# A nanobody against citrate lyase subunit gamma

A glycine at the end of a helix, offering bare backbone to a partner, was the most distinctive residue of this site on citrate lyase subunit gamma. Nearby lay a pair of isoleucines, a short loop and a rim of charged side chains. All structures and binding outcomes here were computed predictions, and none was measured.

Target: MIEAGTHEKGDVFVSIEEGKREVIVKSKLERLYGDAIRETVEEVTRGIEAKIVVEDLGALDWVLRARLEAAIRKYGGEKI

Starting nanobody: EVQLVESGGGLVQAGGSLRLSCVASGIGANLDYMAWYRQPPGNERDWVATILGRKTFYADSVKGRFTVSRDNAKNTLYLQMNSLEPEDTATYYCWDGFNRIWGQGTLVTVSS

Computed backbone of the complex, before any changes:
């Protein structure tokens, strides 16, 4: 399991593990921004065959993208 | 400012092979997270293969026939396509996952 980010307010926690592609988005702001967050996750993780879980605690879009990118780089074998 | 240019498409008989190339250029260009997609005539763009770091992923329809690879010295992504079938006919697109940039596509036509 590869992880990036935190469960802190204003952050997002991202995990990636091997398996059939499955994208799970849990957001504090689901009603307002759930579709937009899910769309960003699908865009950034396109073509990755893995289980991807995103737990958003009010992250701005640039934070979400940064955490997704960090998790993706780790999953590809890049050392932190 | 990153640009992707595909090449190597053309007409080939069923059972044949082709190698597609995608040259990445511009500031920020790299091949760490790259993919191939294809759009059959009259259909949506479908995922084909991804290279991410040391990992590769393939759509079930192309496993064992297609191989994605890269040459970092040439900033070039490749798709080796073997045992081509008429159903592989499509415009093939290169995609940069981190920069979120598409190439313009290269047409592959597989005849029976």
């Amino acid at each position: 399991m590869i992880e990036a980010g935190t469960h802190e307010k204003g952050d997002v926690f991202v995990s990636i593990e091997e398996g059939k592609r499955e994208v799970i988005v849990k957001s504090k702001l689901e009603r307002l921004y759930g579709d937009a967050i899910r769309e960003t996750v699908e865009e950034v993780t396109r073509g990755i065959e893995a289980k991807i879980v995103v737990e958003d605690l009010g992250a701005l879009d640039w934070v979400l993208r940064a955490r997704l990118e960090a998790a993706i780089r780790k999953y590809g074998g890049e050392k932190i | 400012e990153v640009q992707l240019v595909e090449s190597g498409g053309g007409l080939v008989q069923a059972g044949g092979s082709l190698r597609l190339s995608c040259v990445a250029s511009g500031i920020g260009a790299n091949l760490d997270y790259m993919a191939w997609y294809r759009q059959p005539p009259g259909n949506e763009r479908d995922w084909v293969a991804t290279i991410l770091g040391r990992k590769t992923f393939y759509a079930d329809s192309v496993k064992g026939r297609f191989t994605v690879s890269r040459d970092n010295a040439k900033n070039t992504l490749y798709l080796q396509m073997n045992s081509l079938e008429p159903e592989d006919t499509a415009t093939y697109y290169c995609w940069d996952g981190f920069n979120r940039i598409w190439g313009q596509g290269t047409l592959v036509t597989v005849s029976s």

At the outset, the nanobody's CDR2 bonded to that glycine, target Gly76, and covered target Ile48 and Ile72, while CDR3 lay against target Glu43, Glu69 and Arg73. Each variant was built on the baseline, the best design up to that point, and only an improvement was carried forward. Mutated residues always belong to the nanobody, and numbering is sequential along each chain.

1. In R54K+T56R+F98S, the original Arg54 had a backbone hydrogen bond with target Gly76, Thr56 had no steady partner, and Phe98 lay against target Glu69, Ile72 and Arg73. After these mutations, the modelled complex stayed about as strong as before, and the starting design remained the baseline. Lys54 kept the backbone bond, while Arg56 and Ser98 made no lasting contact. A new salt bridge from nanobody Arg100 to target Glu69 may have offset the missing ring.

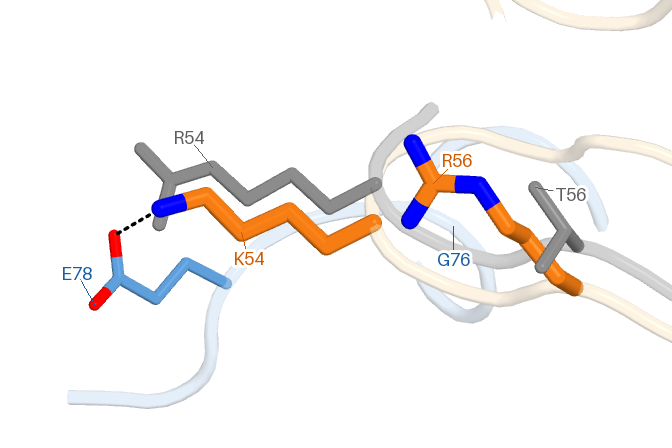
R54K+T56R is shown near target Gly76 and Glu78, with old side chains gray, new ones orange and target residues blue. The close-ups each come from a single predicted structure, whose polar contacts are dashed; the text goes by what most predictions agree on, which may be fewer bonds.

2. T50Y+K55V+F57Y replaced Thr50, bonded to the backbone of target Gly47; Lys55, paired with target Glu18 and resting on Tyr75; and Phe57, covering target Ile48 and Glu49. Per the model, binding moved sharply downward. No reliable pose emerged, so crowding at the target loop and loss of the salt bridge were only plausible causes.

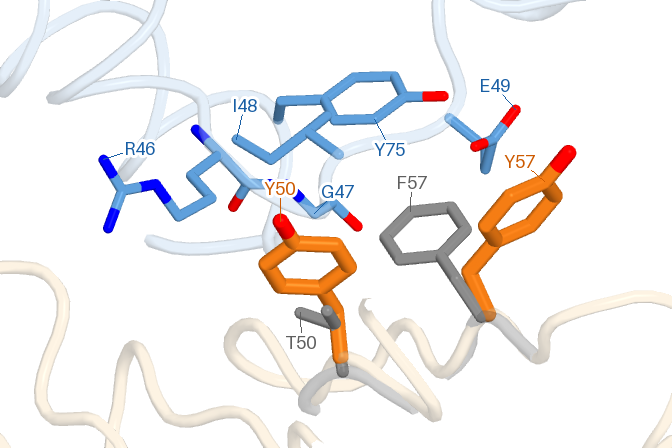
F57Y+T50Y is laid onto the baseline pose beside target Gly47, Ile48, Glu49 and Tyr75.

3. N30S+G97E+N99R changed three residues that had no steady hold on the target. If tested, this variant should come out behind the baseline. Only Glu97 reached the target, grazing its Glu43, Val44 and Arg46. A carboxylate so near target Glu43 may have been unfavorable.

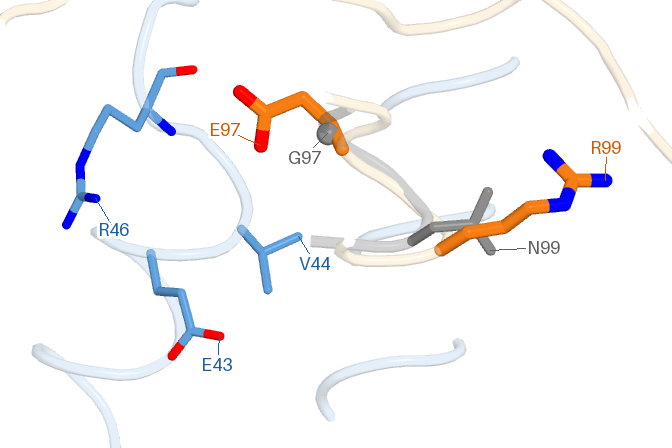
G97E+N99R is shown with target Glu43, Val44 and Arg46.

4. Y33P+L52F+K55L removed Tyr33, which bonded to the target backbone at Val44 and Arg46, and Leu52, which joined it over target Ile48 and Ile72. It also took Lys55 away from target Glu18. Engineered into the baseline, the mutations greatly loosened predicted binding. The nanobody could not be placed with confidence, perhaps because hydrogen bonds, hydrophobic fit and a charge pair were disturbed together.

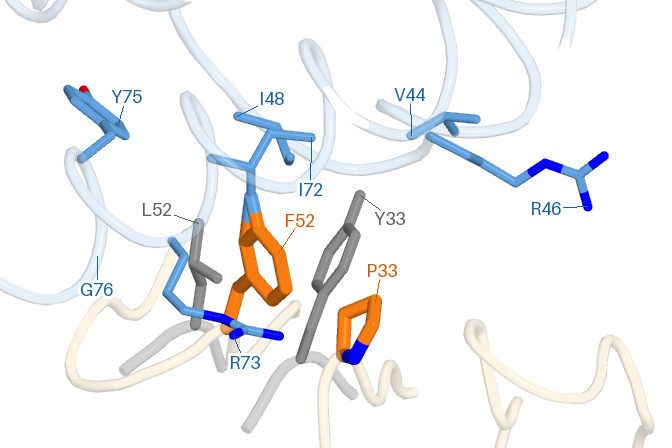
L52F+Y33P is shown with target Val44, Arg46, Ile48 and Ile72.

5. Before G53L+R54A+G97Q, Gly53 just brushed target Gly76, Arg54 bonded to its backbone, and Gly97 was free. Owing to these mutations, the modelled complex strengthened, and this became the baseline. Leu53 covered target Gly76, Gly77 and Glu78, and Ala54 kept the backbone bond. Gln97 took over the bonds to target Val44 and Arg46 from nanobody Tyr33, which now met target Arg73 and Glu78. Filling space beside the two nanobody glycines probably helped, though no mutation was isolated.

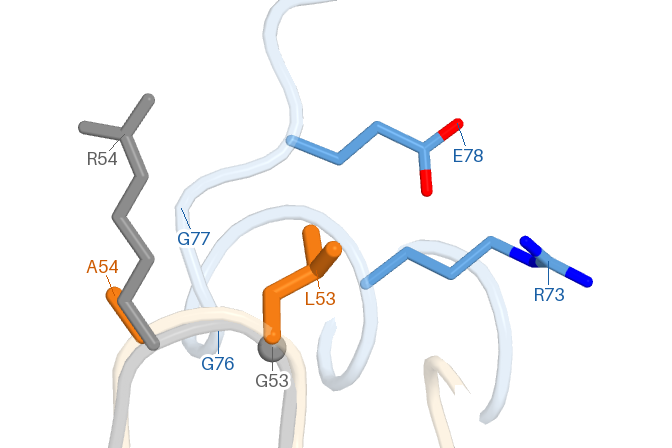
G53L+R54A is shown with target Arg73, Gly76, Gly77 and Glu78.

6. L53G+A54K+F98G took Leu53 off target Gly76 through Glu78, replaced the backbone-bonded Ala54, and took Phe98 off target Glu69, Ile72 and Arg73. Computed binding moved downward from the baseline. Lys54 kept the bond, but the glycines contributed little contact, and the pose shifted, returning nanobody Tyr33 toward target Val44 and Ile48. Losing two hydrophobic side chains at once was the likely cost.

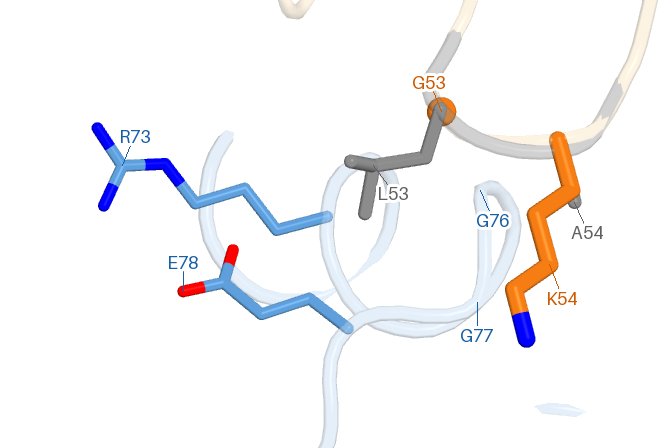
L53G+A54K appears beside target Arg73, Gly76, Gly77 and Glu78.

7. Y33S+L52D+F57Y altered Tyr33, then against target Arg73 and Glu78; Leu52, on the two target isoleucines; and Phe57, on target Ile48, Glu49 and Tyr75. In a test, it would be expected to fall far behind the baseline. There was no dependable pose, but burying an aspartate against isoleucines would probably be costly.

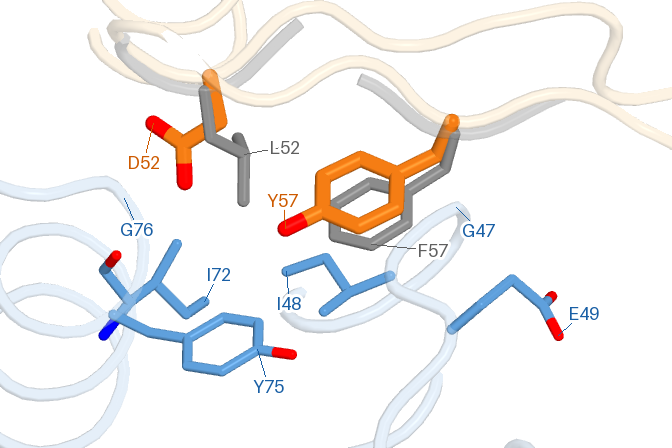
F57Y+L52D is overlaid on the baseline pose near target Ile48, Glu49, Ile72 and Tyr75.

8. T50Q+F57R+Q97M exchanged the same Phe57 and two residues bonded to target backbone, Thr50 at Gly47 and Gln97 at Val44 and Arg46. Built into the baseline, these mutations severely loosened modelled binding and left the pose uncertain. A charge beside target Ile48 and the loss of the glutamine's amide at position 97 could both have contributed.

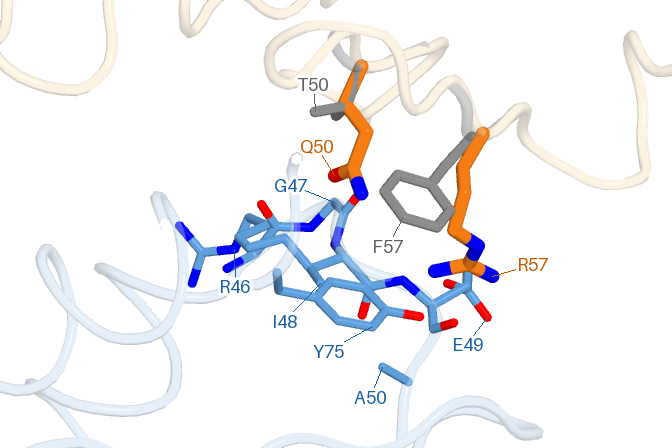
F57R+T50Q is laid onto the baseline pose along target Arg46 through Ala50 and Tyr75.

9. Y33E+F57T+F98T replaced three rings: Tyr33 at target Arg73 and Glu78, Phe57 around target Ile48, and Phe98 around target Ile72. As a result, the predicted complex weakened greatly. No convincing arrangement was found, possibly because the smaller polar side chains left too little nonpolar surface.

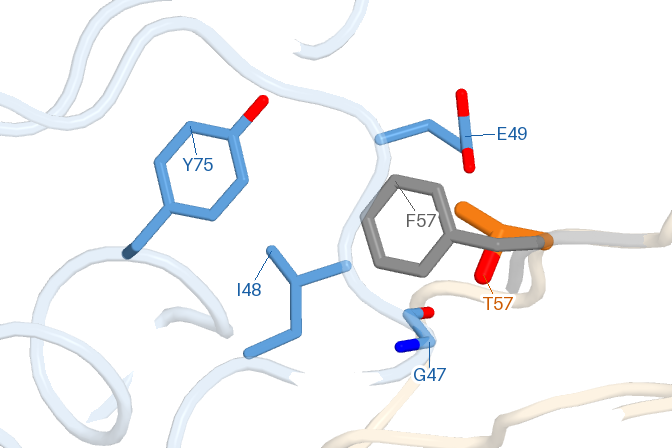
F57T is overlaid on the baseline pose with target Gly47, Ile48, Glu49 and Tyr75.

10. K55E+Q97F+F98M changed Lys55, the partner of target Glu18; Gln97, bonded to target Val44 and Arg46; and Phe98, on the helix bearing target Ile72. By the model's estimate, binding moved steeply downward, with no trustworthy pose. Repulsion between Glu55 and target Glu18 was one candidate, although neutral replacements at 55 had also accompanied large losses.

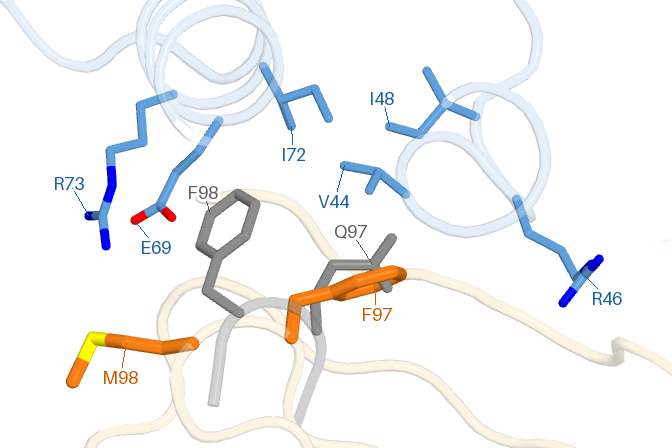
Q97F+F98M is laid onto the baseline pose near target Val44, Arg46, Glu69 and Ile72.

11. In N30S+D32K+Y33N, Asn30 and Asp32 had no steady contact in the current baseline, while Tyr33 leaned on target Arg73 and bonded to Glu78. If tested, this variant should come out ahead, and it became the baseline. Lys32 formed a salt bridge with target Glu78 despite the like charge of target Arg73 nearby. Asn33 only grazed target Ile72, Ser30 stayed free, and the backbone of nanobody Arg45 bonded to target Arg46. The new polar contacts may have outweighed the lost ring.

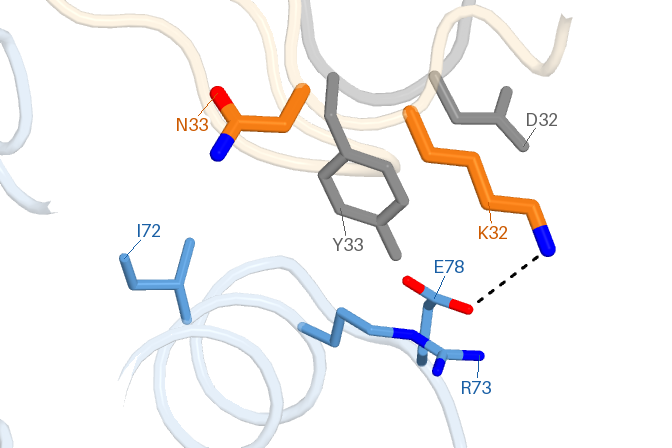
Y33N+D32K is shown with target Ile72, Arg73 and Glu78.

12. L53G+A54R+Q97E replaced Leu53, now resting on target Glu78; Ala54, bonded to target Gly76; and Gln97, against target Val44. Introduced into the baseline, the mutations loosened predicted binding a great deal. The pose shifted, and all three new residues merely skimmed the target. Lost packing at 53 and an acid at 97 were both reasonable suspects.

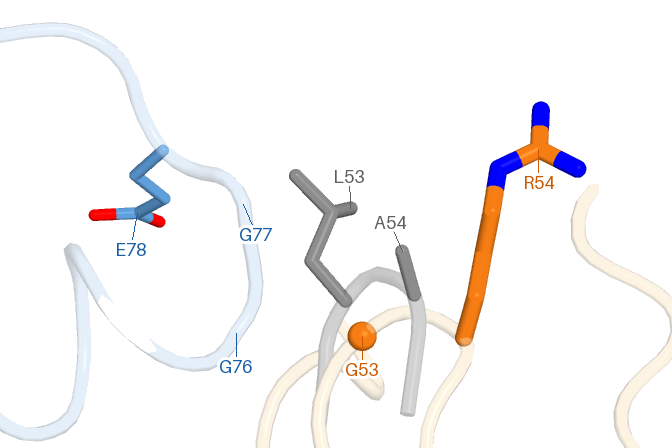
L53G+A54R appears with target Gly76, Gly77 and Glu78.

13. Before L31I+T50L+L53F, Leu31 had no steady partner, Thr50 bonded to target Gly47, and Leu53 touched target Glu78. With these mutations the computed complex strengthened, giving a new baseline. Leu50 traded the hydrogen bond for packing on target Gly47 and Ile48, Phe53 spread over target Gly76 through Glu78, and Ile31 stayed clear. Target Glu78 lost its salt bridge to nanobody Lys32 but gained a hydrogen bond from Asn33. Broader nonpolar cover was the likely benefit, since glycines let a ring lie close to the backbone.

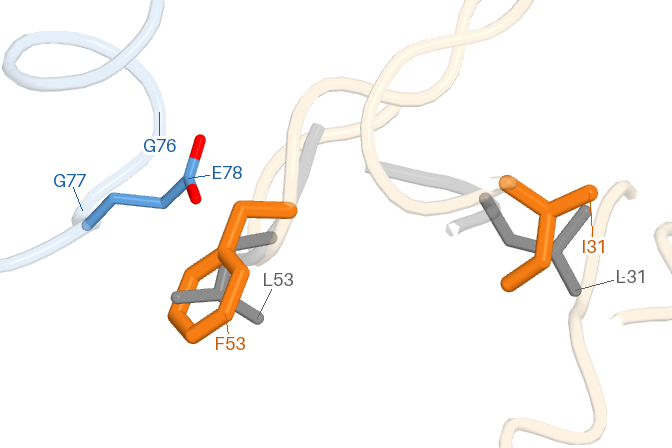
L53F+L31I is shown with target Gly76, Gly77 and Glu78.

14. N33Y+F53G+Q97G restored three starting residues where Asn33 bonded to target Glu78, Phe53 covered the target's glycine pair, and Gln97 brushed target Val44. Per the model, binding moved far downward. Tyr33 regained target Val44, Ile48 and Ile72, but neither glycine held the target, and nanobody Ala54 lost its bond to target Gly76. A side chain at 53 may have been steadying that bond in this baseline.

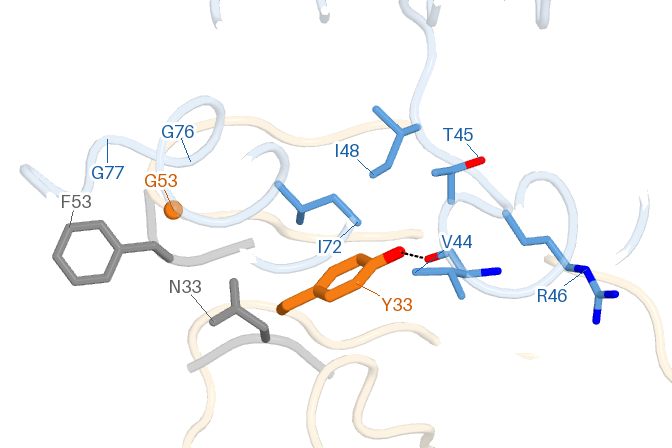
N33Y+F53G is shown with target Val44, Ile48, Ile72, Gly76 and Gly77.

15. F53G+K55R+Q97D changed the same Phe53 and Gln97, plus Lys55, which paired with target Glu18 and lay along Tyr75 and Gly76. Put to a test, it should trail the baseline by a wide margin. Keeping a positive charge at 55 did not suffice in this company, and without a reliable pose the contacts could not say why.

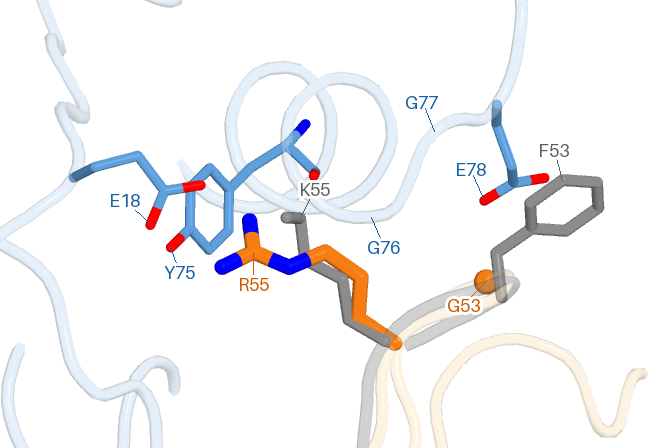
K55R+F53G is overlaid on the baseline pose near target Glu18 and Tyr75 through Glu78.

16. L52F+F57I+F98W reshaped Leu52, on target Ile48 and Ile72; Phe57, on target Gly47 and Glu49; and Phe98, on target Val44, Glu69, Ile72 and Arg73. Engineered into the baseline, the mutations drastically loosened predicted binding, and no clear pose remained. All three positions stayed hydrophobic, which suggested that shape mattered as well.

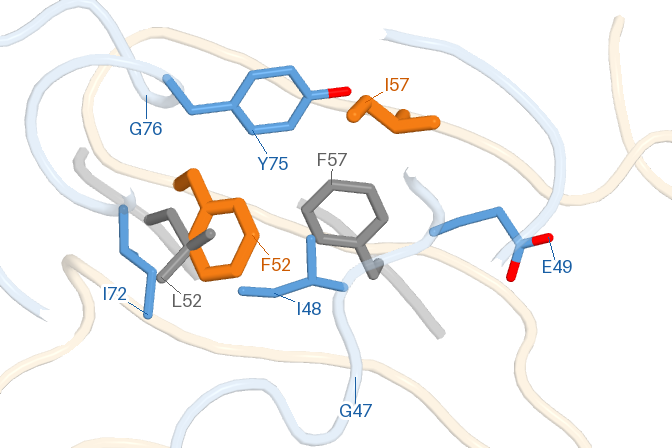
L52F+F57I is shown with target Gly47, Ile48, Glu49 and Ile72.

The best design overall was variant 13, carrying N30S+L31I+D32K+Y33N+T50L+G53F+R54A+G97Q. It was predicted to bind far better than the starting nanobody, with a confidently modelled interface.

Final nanobody: EVQLVESGGGLVQAGGSLRLSCVASGIGASIKNMAWYRQPPGNERDWVALILFAKTFYADSVKGRFTVSRDNAKNTLYLQMNSLEPEDTATYYCWDQFNRIWGQGTLVTVSS

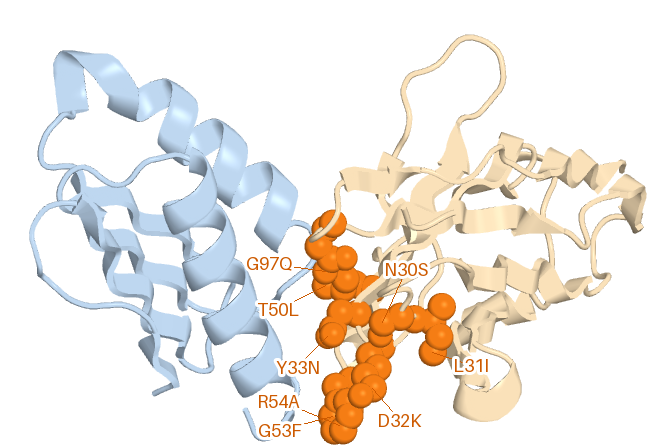
The whole final complex is shown with the target pale blue, the nanobody pale orange and side chains that differ from the start as orange spheres.

The predictions favored an interface carried mainly by CDR2, though mutations always came in groups and single-position preferences remain inferences. Nanobody Leu50 and Leu52 supplied aliphatic cover for target Gly47, Ile48 and Ile72, with Trp47 and Phe57 laying rings along the target's Arg46 to Glu49 loop. Position 53 favored a large hydrophobic side chain over target Gly76 through Glu78, and 55 a lysine reaching target Glu18. Position 54 bonded through its backbone, so alanine sufficed.

Around that core, nanobody Asn33 bonded to target Glu78, while Trp95 and Arg100 met target Glu43. Nanobody Phe98 covered the target helices, although serine was tolerated there once. The predictions disfavored every variant that returned position 53 to glycine, put an acid at 97, or replaced Leu52, Lys55 or Phe57, even with a similar residue.